Biochemist: The site on this tail fiber assembly protein from Morganellaceae is mostly helical, with leucines and aromatic rings set among charged side chains. How does a nanobody cover the greasy parts while accommodating their polar neighbours?

The target is: MSNTPHLLLSNANNCIAPLQDAIDLDIATDVEKQKLTEWKKYRVLLNRIDCSVASEIDWPKALK

The starting nanobody is: EVQLVESGGGLVQPGGSLRLSCAASGFTESLNALTWVRQAPGKGLEWVATILSWTLPADYVDSVKGRFTISRDNAKKSLYLQMNSLRAEDTAVYYCAKLDLHHVSGPRAYRGQGTLVTVSS

The two are predicted to dock like this:
Amino acid sequence: MSNTPHLLLSNANNCIAPLQDAIDLDIATDVEKQKLTEWKKYRVLLNRIDCSVASEIDWPKALK
Amino acid sequence: EVQLVESGGGLVQPGGSLRLSCAASGFTESLNALTWVRQAPGKGLEWVATILSWTLPADYVDSVKGRFTISRDNAKKSLYLQMNSLRAEDTAVYYCAKLDLHHVSGPRAYRGQGTLVTVSS
């Protein structure tokens, strides 16, 4: 059982890691720097979707 | 009221193409942080592609790079996924998903009902 916010959080972590490495090594391009900033904002917001009740967050879907 | 509605799925032969659409309504902000995910008939959601910002290139899972292209039309509040060179393993229900960053009760995640893509001879 996985829900979409958890998948998105896991994927954000995977995308952030190499961008952060490039920043840490001072070889990041301008696009990579901007992308890291946007992925980090996205991850902050995903974590603010309350993880203590994340399984109760309803997706607006036709199913229910 | 926030809605995401996917369309454009269907039956296609391997090597074929489809273009999926995701219409977004009820969002008060620009169409940012939009994602395609999919679920193949064995279960398990898989991330496919994300466009975080209007000015940055989209990100794709490795298995679809070079074959799938995500785009959006902010004026029409729509997200598109152009799928070329389709393979049997692309068979799945495809969903678009979005974070609403300015919801009064804090951030929310939204997903549409899905559109089925079947790649089979």
């Amino acid at each position: 059982m996985s829900n979409t916010p958890h998948l998105l959080l896991s994927n954000a972590n995977n995308c952030i890691a190499p961008l952060q490495d490039a920043i840490d090594l001072d070889i990041a391009t301008d696009v990579e720097k901007q992308k890291l900033t946007e992925w980090k904002k996205y991850r902050v917001l995903l974590n603010r979707i309350d993880c203590s009740v994340a399984s109760e967050i309803d997706w607006p879907k036709a199913l229910k | 009221e926030v809605q995401l509605v996917e369309s454009g799925g269907g039956l296609v032969q391997p090597g074929g193409s489809l273009r999926l659409s995701c219409a977004a309504s009820g969002f008060t902000e620009s169409l940012n942080a939009l994602t395609w995910v999919r679920q193949a008939p064995g279960k398990g959601l898989e991330w496919v592609a994300t466009i975080l910002s209007w000015t940055l290139p989209a990100d794709y899972v490795d298995s679809v790079k070079g074959r799938f292209t995500i785009s959006r039309d902010n004026a029409k509040k729509s997200l598109y996924l152009q799928m070329n060179s389709l393979r049997a393993e692309d068979t799945a229900v495809y969903y678009c998903a979005k974070l609403d960053l300015h919801h009064v009760s804090g951030p929310r995640a939204y997903r549409g009902q899905g559109t089925l893509v079947t790649v089979s001879s």

Structural biologist: We can compare single substitutions in the binder, each against its parent, the best design so far. All structures and outcomes here are computed predictions, untested by experiment. Numbering runs sequentially along each chain, without an antibody scheme.

Biochemist: Ala109 in CDR3 rests against target Trp59. Quick sanity check on Ala109Leu: gain, loss, or wash?

Structural biologist: A predicted gain, so this becomes the parent. Leu109 trades that contact for target Thr4, Pro5 and Leu8, probably filling a hydrophobic space beyond alanine's reach. Binder Leu99 also picks up target Ile49, while binder Pro57 stops packing against target Lys35.

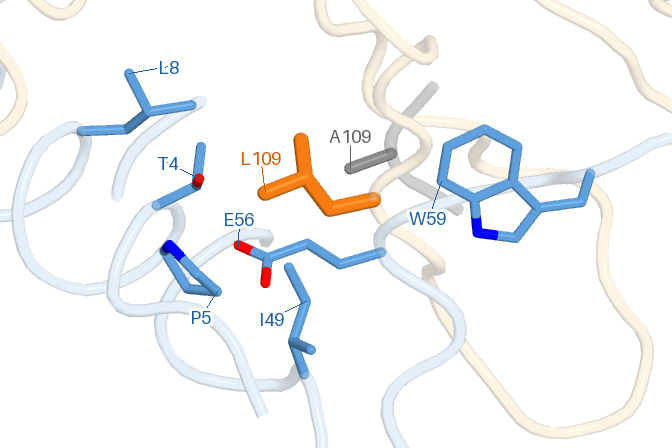
Ala109Leu, with the old side chain gray, the new one orange, and target residues including Thr4, Pro5, Leu8 and Trp59 blue. Dashes in these pictures mark polar contacts in a single prediction; the text goes by what most predictions agree on, which may be fewer bonds.

Biochemist: Thr35 in CDR1 touches target Leu8 and hydrogen-bonds to target Tyr42. Would Thr35Tyr hurt how the binder sticks?

Structural biologist: Yes, it's predicted to hurt badly. No reliable bound arrangement emerges, perhaps because the ring is too large for that space.

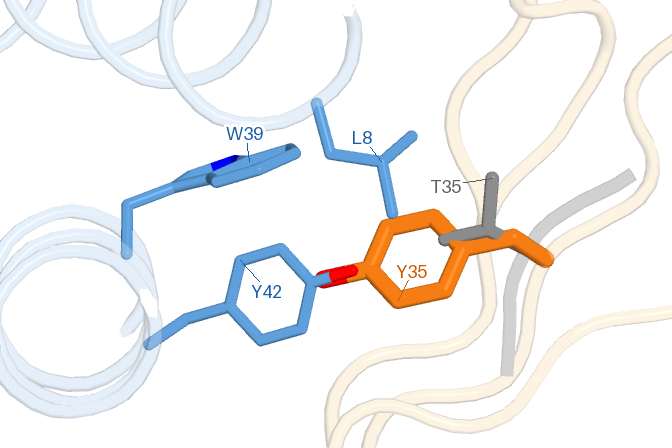
Thr35Tyr overlaid on the parent's pose, with target Leu8, Trp39 and Tyr42.

Biochemist: Nearby Ala33 contacts target Tyr42. Does Ala33Leu make a better binder?

Structural biologist: No, it's predicted to be about the same, so alanine stays. Leucine meets the same tyrosine, and its extra carbons apparently add little.

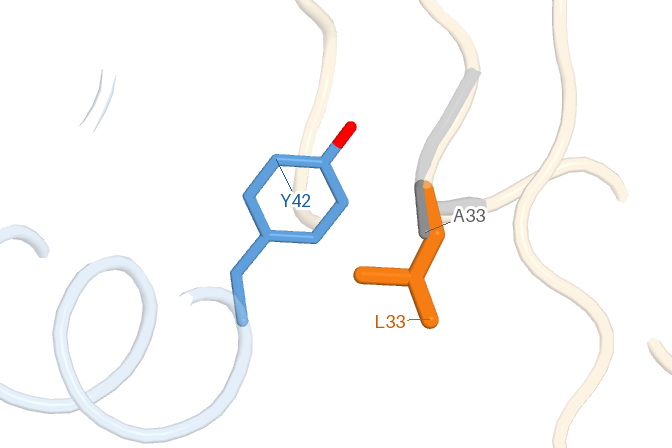
Ala33Leu beside target Tyr42.

Biochemist: Leu31 in CDR1 has no consistent partner on the target. Would you expect Leu31Tyr to help engagement?

Structural biologist: Yes, it's expected to help, and it is carried forward. Tyr31 lies against target Tyr42 and Leu45, and binder Pro57 regains its packing with target Lys35. The longer, flat side chain plausibly covers surface that leucine misses.

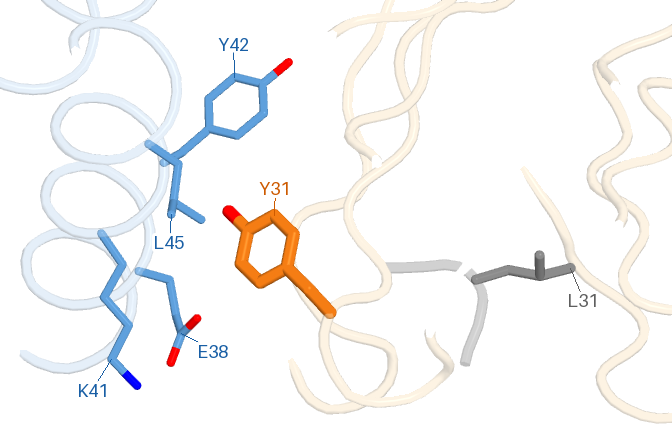
Leu31Tyr, with the old binder overlaid on the new pose, near target Glu38, Lys41, Tyr42 and Leu45.

Biochemist: Ala97 in CDR3 only grazes target Leu8. Is Ala97Gly a gain, a loss, or a wash?

Structural biologist: A large predicted loss, with no convincing complex. So slight a contact hardly explains that. Glycine may loosen the base of the loop.

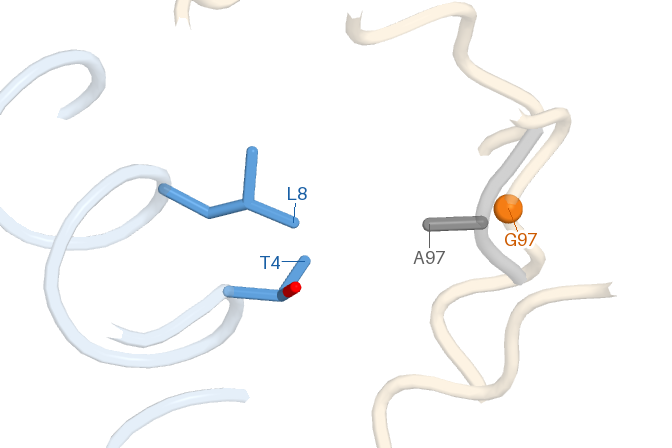
Ala97Gly overlaid on the parent's pose, with target Thr4 and Leu8.

Biochemist: Pro107 in CDR3 sits against target Leu45 and Arg48. Would Pro107Ala hurt binding?

Structural biologist: Yes, the prediction is much worse, and the binder's placement becomes uncertain. Proline's ring probably supplies both a contact surface and a restraint on the loop.

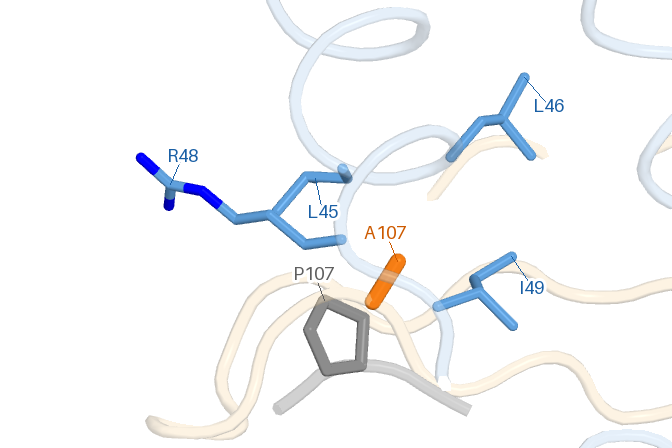
Pro107Ala overlaid on the parent's pose, with target Leu45, Leu46, Arg48 and Ile49.

Biochemist: Leu52 in CDR2 nestles among target Glu38, Trp39 and Tyr42. Does Leu52Gly improve the binder?

Structural biologist: No, it's predicted to be far worse, with no dependable docking. Removing the side chain likely leaves a gap beside the target's aromatic rings.

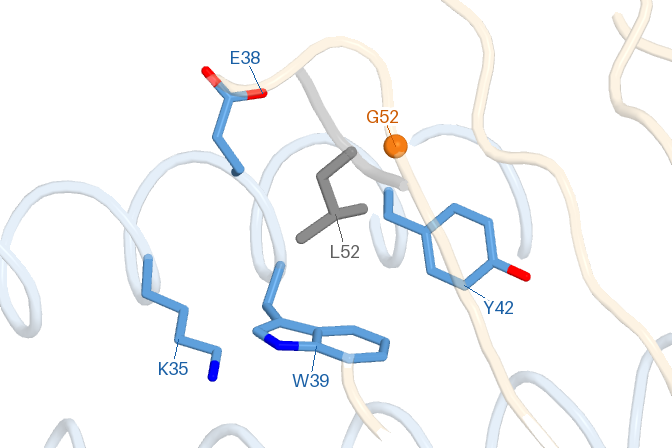
Leu52Gly with target Lys35, Glu38, Trp39 and Tyr42.

Biochemist: Binder Leu109 covers target Thr4, Pro5 and Leu8. Would you expect Leu109Gly to help engagement?

Structural biologist: No, it's expected to hinder it severely, and no clear binding mode remains. Together with the alanine comparison, that suggests this position needs nonpolar bulk.

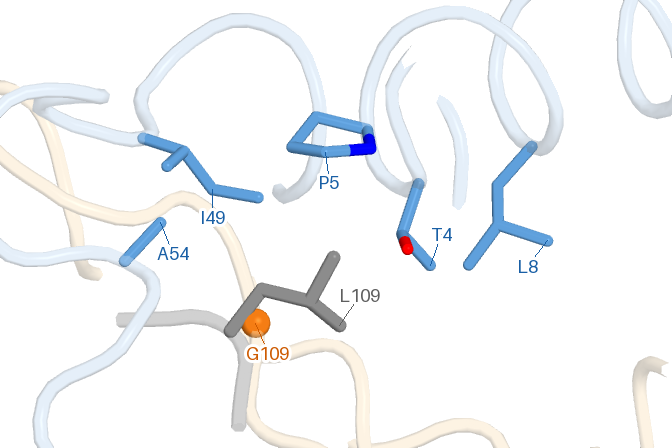
Leu109Gly overlaid on the parent's pose, with target Thr4, Pro5, Leu8 and Ile49.

Biochemist: Pro57 in CDR2 contacts target Val31 and Lys35, and its backbone hydrogen-bonds to that lysine. Pro57Leu: gain, loss, or wash?

Structural biologist: A heavy predicted loss, leaving the complex poorly defined. Leucine is also nonpolar, so what counts may be proline's compact shape and its hold on the backbone.

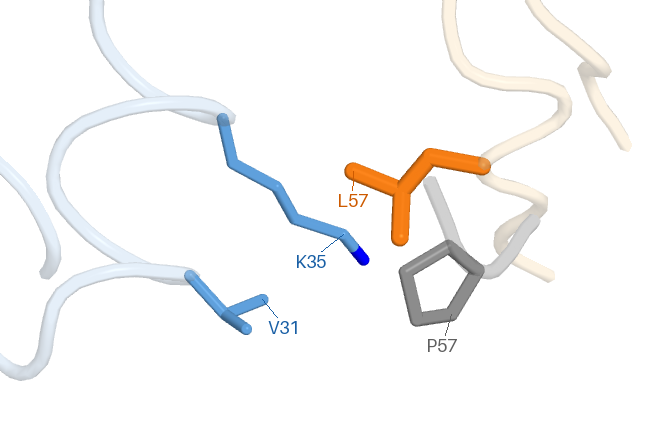
Pro57Leu overlaid on the parent's pose, with target Val31 and Lys35.

Biochemist: Next door, binder Leu56 lies along target Gln34, Lys35 and Glu38. Would Leu56Phe weaken the grip?

Structural biologist: Yes, it's predicted to weaken it greatly. Phe56 keeps target Gln34 and Lys35 but loses Glu38. The binder shifts, and its Pro57 loses both packing and the hydrogen bond with target Lys35. The broad ring seems to fit this helix poorly.

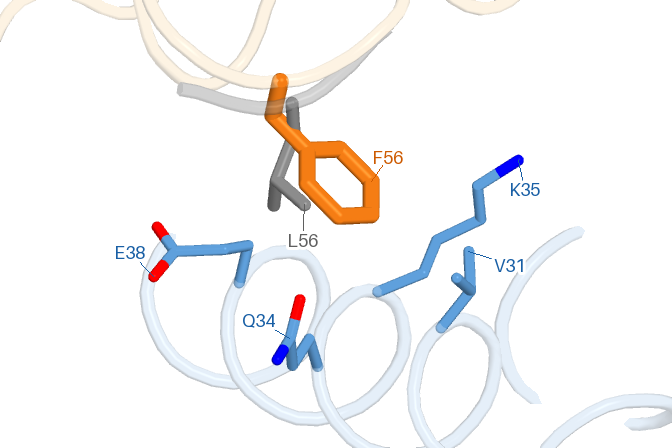
Leu56Phe with target Val31, Gln34, Lys35 and Glu38.

Biochemist: Leu99 in CDR3 meets target Tyr42, Leu45 and Ile49. Does Leu99Tyr make a better binder?

Structural biologist: No, a far worse one by prediction, with no trustworthy placement. This hydrophobic patch probably cannot accommodate a long, rigid ring with a polar tip.

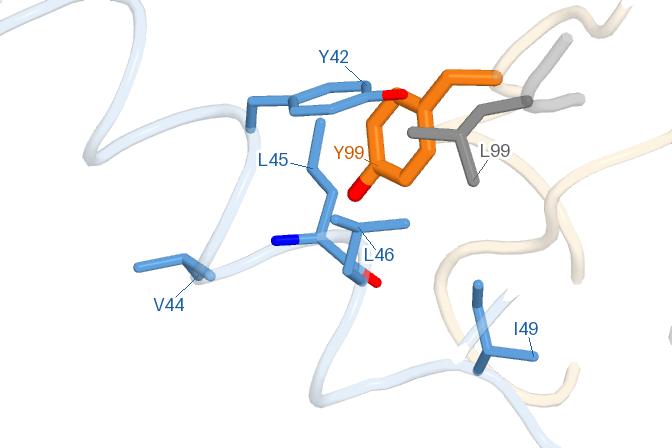
Leu99Tyr overlaid on the parent's pose, with target Tyr42, Leu45, Leu46 and Ile49.

Biochemist: Back to binder Leu52, against target Glu38, Trp39 and Tyr42. Would you expect Leu52Tyr to help?

Structural biologist: No, modelled engagement is much poorer, without a credible complex. Since glycine also fares badly, the space seems to need filling, but with something of leucine's size and shape.

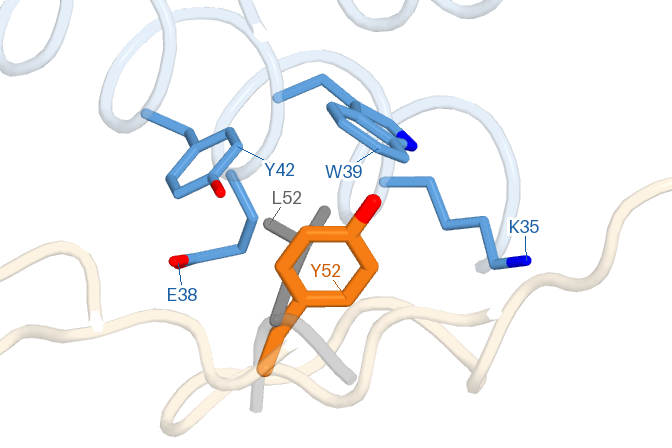
Leu52Tyr overlaid on the parent's pose, with target Lys35, Glu38, Trp39 and Tyr42.

Biochemist: Ala58 in CDR2 just brushes target Lys35. Quick check on Ala58Pro: gain, loss, or wash?

Structural biologist: A predicted gain, and this is the new parent. Pro58 still only brushes that lysine, so local contacts don't explain it. Over in CDR3, Ser105 gains a hydrogen bond to target Asp50, and binder Pro107 bonds to the same residue backbone to backbone. Proline may stiffen CDR2 and subtly alter how the binder sits.

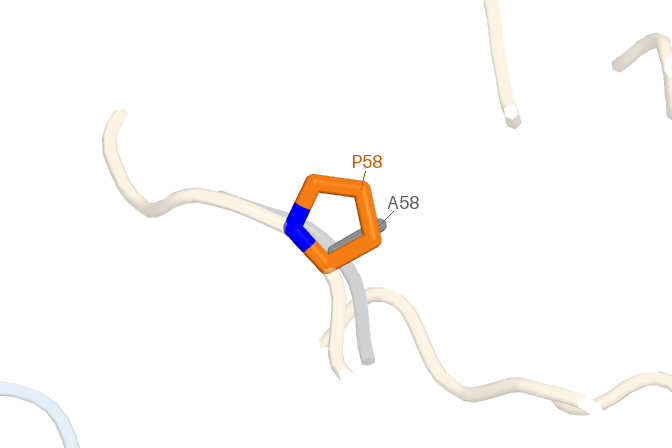
Ala58Pro, with no target residue close enough to be drawn.

Biochemist: In this parent, binder Pro107 has that backbone bond and still touches target Leu45 and Arg48. Would Pro107Ala hurt here?

Structural biologist: Yes, it's predicted to hurt, though less drastically than before. Ala107 only skims target Leu45 and Ile49. The hydrogen bonds to target Asp50 disappear, as does binder Asp59's packing with target Lys35, while binder Tyr110 gains contact with target Pro60. Pro58 may cushion the loss, but the ring at 107 still appears useful.

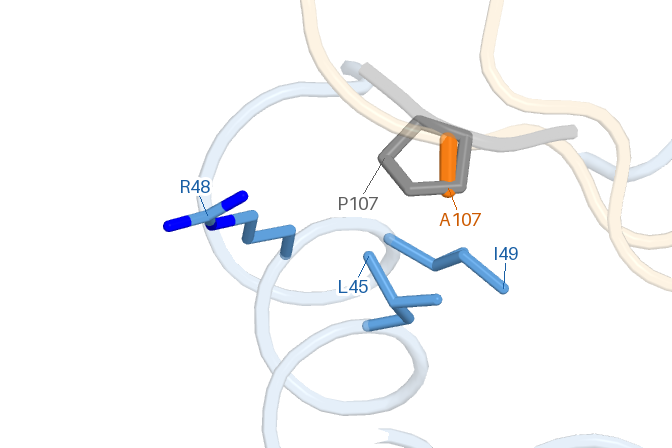
Pro107Ala with target Leu45, Arg48 and Ile49.

Biochemist: Binder Leu99 now contacts target Tyr42, Leu45, Leu46 and Ile49. Does Leu99Glu improve things?

Structural biologist: No, the computed result is far worse, and the binder finds no well-defined position. Burying a carboxylate among these side chains would likely cost it its water with no countercharge in return.

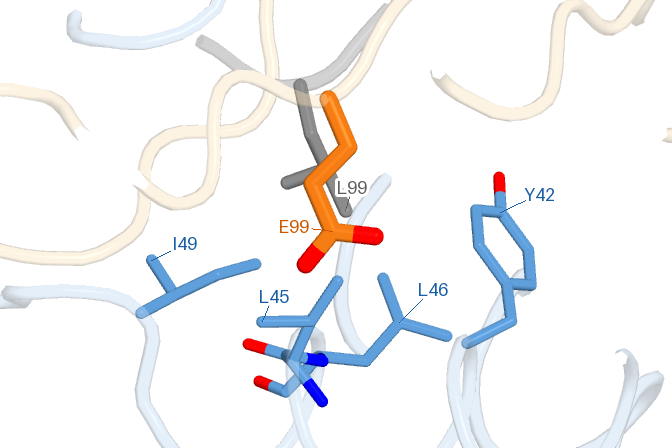
Leu99Glu overlaid on the parent's pose, with target Tyr42, Leu45, Leu46 and Ile49.

Biochemist: Binder Thr35 still touches target Leu8 and hydrogen-bonds to target Tyr42. Would you expect Thr35Ile to help engagement?

Structural biologist: No, it's expected to hinder it greatly. Isoleucine keeps the Leu8 contact but cannot make the hydrogen bond. Binder Tyr31 also loses target Tyr42, and the bonds to target Asp50 go. The missing hydroxyl, the added bulk, or both could be responsible.

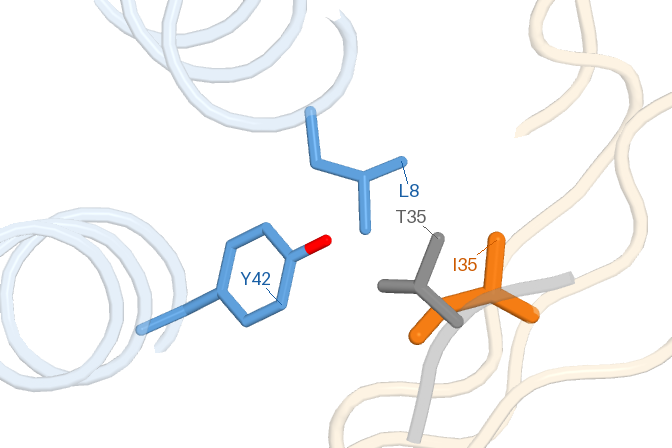
Thr35Ile with target Leu8 and Tyr42.

Biochemist: From the same threonine, with the same partners, is Thr35Ser a gain, a loss, or a wash?

Structural biologist: A predicted wash, so threonine stays. Serine preserves both the contact with target Leu8 and the hydrogen bond to target Tyr42. Set beside tyrosine and isoleucine, that points to a need for a hydroxyl on a small side chain.

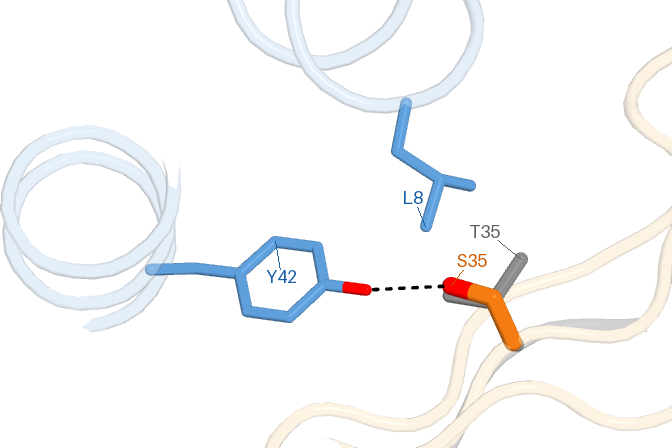
Thr35Ser with target Leu8 and Tyr42.

Biochemist: And binder Leu99, on target Tyr42, Leu45, Leu46 and Ile49: would Leu99Ile hurt how it sticks?

Structural biologist: No, no real effect is predicted, and leucine is retained. Ile99 keeps target Tyr42 and Leu46, which apparently gives enough hydrophobic cover. The hydrogen bonds to target Asp50 vanish here too, suggesting that they are dispensable.

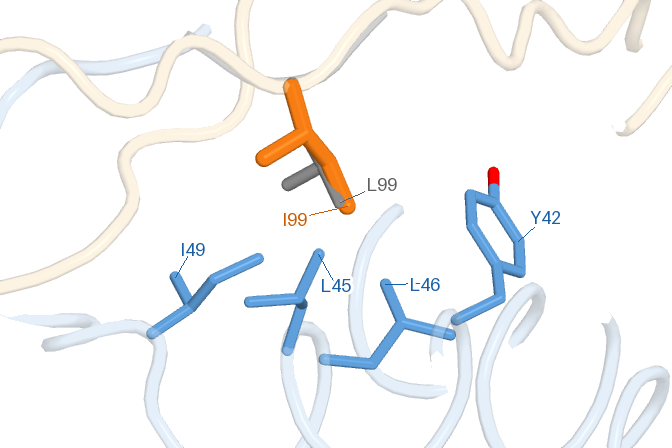
Leu99Ile with target Tyr42, Leu45, Leu46 and Ile49.

Biochemist: Which design comes out best overall?

Structural biologist: The one carrying Ala109Leu, Leu31Tyr and Ala58Pro. It is predicted to be far better than the start, with a confidently modelled interface.

Its sequence is: EVQLVESGGGLVQPGGSLRLSCAASGFTESYNALTWVRQAPGKGLEWVATILSWTLPPDYVDSVKGRFTISRDNAKKSLYLQMNSLRAEDTAVYYCAKLDLHHVSGPRLYRGQGTLVTVSS

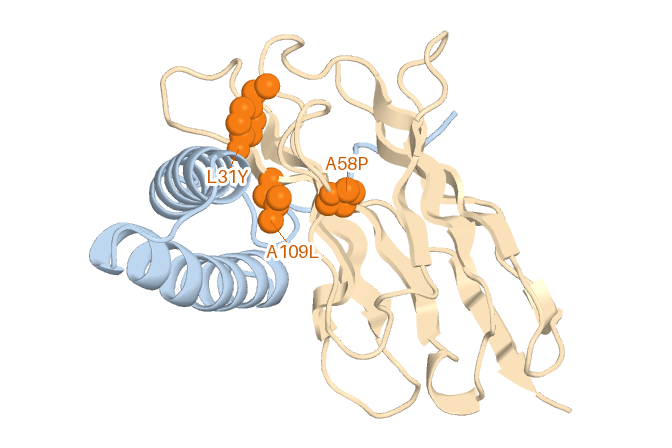
The whole final complex, with the target pale blue, the binder pale orange, and the side chains of binder Tyr31, Pro58 and Leu109 as orange spheres.

Biochemist: So what does this target want from a binder?

Structural biologist: The predictions favor closely fitted aliphatic side chains on its hydrophobic surface. That means binder Leu52 against target Trp39 and Tyr42, leucine or isoleucine at binder position 99 against target Tyr42 and Leu46, and binder Leu109 against target Thr4, Pro5 and Leu8. A ring suits binder position 31, where tyrosine reaches target Tyr42 and Leu45, while position 33 accepts alanine or leucine.

They also favor threonine or serine at binder position 35, bonded to target Tyr42, along with binder Leu56 beside target Lys35 and prolines at binder positions 57, 58 and 107. Binder Asp59 forms a salt bridge with target Lys35 and a hydrogen bond to target Trp39, and the binder's framework Val37, Leu45 and Trp47 cover target Leu7, though no substitution tests those positions.

In the binder, the predictions argue against aromatic rings at 35, 52, 56 and 99, a negative charge at 99, isoleucine at 35, glycine at 52, 97 or 109, and giving up the prolines at 57 and 107.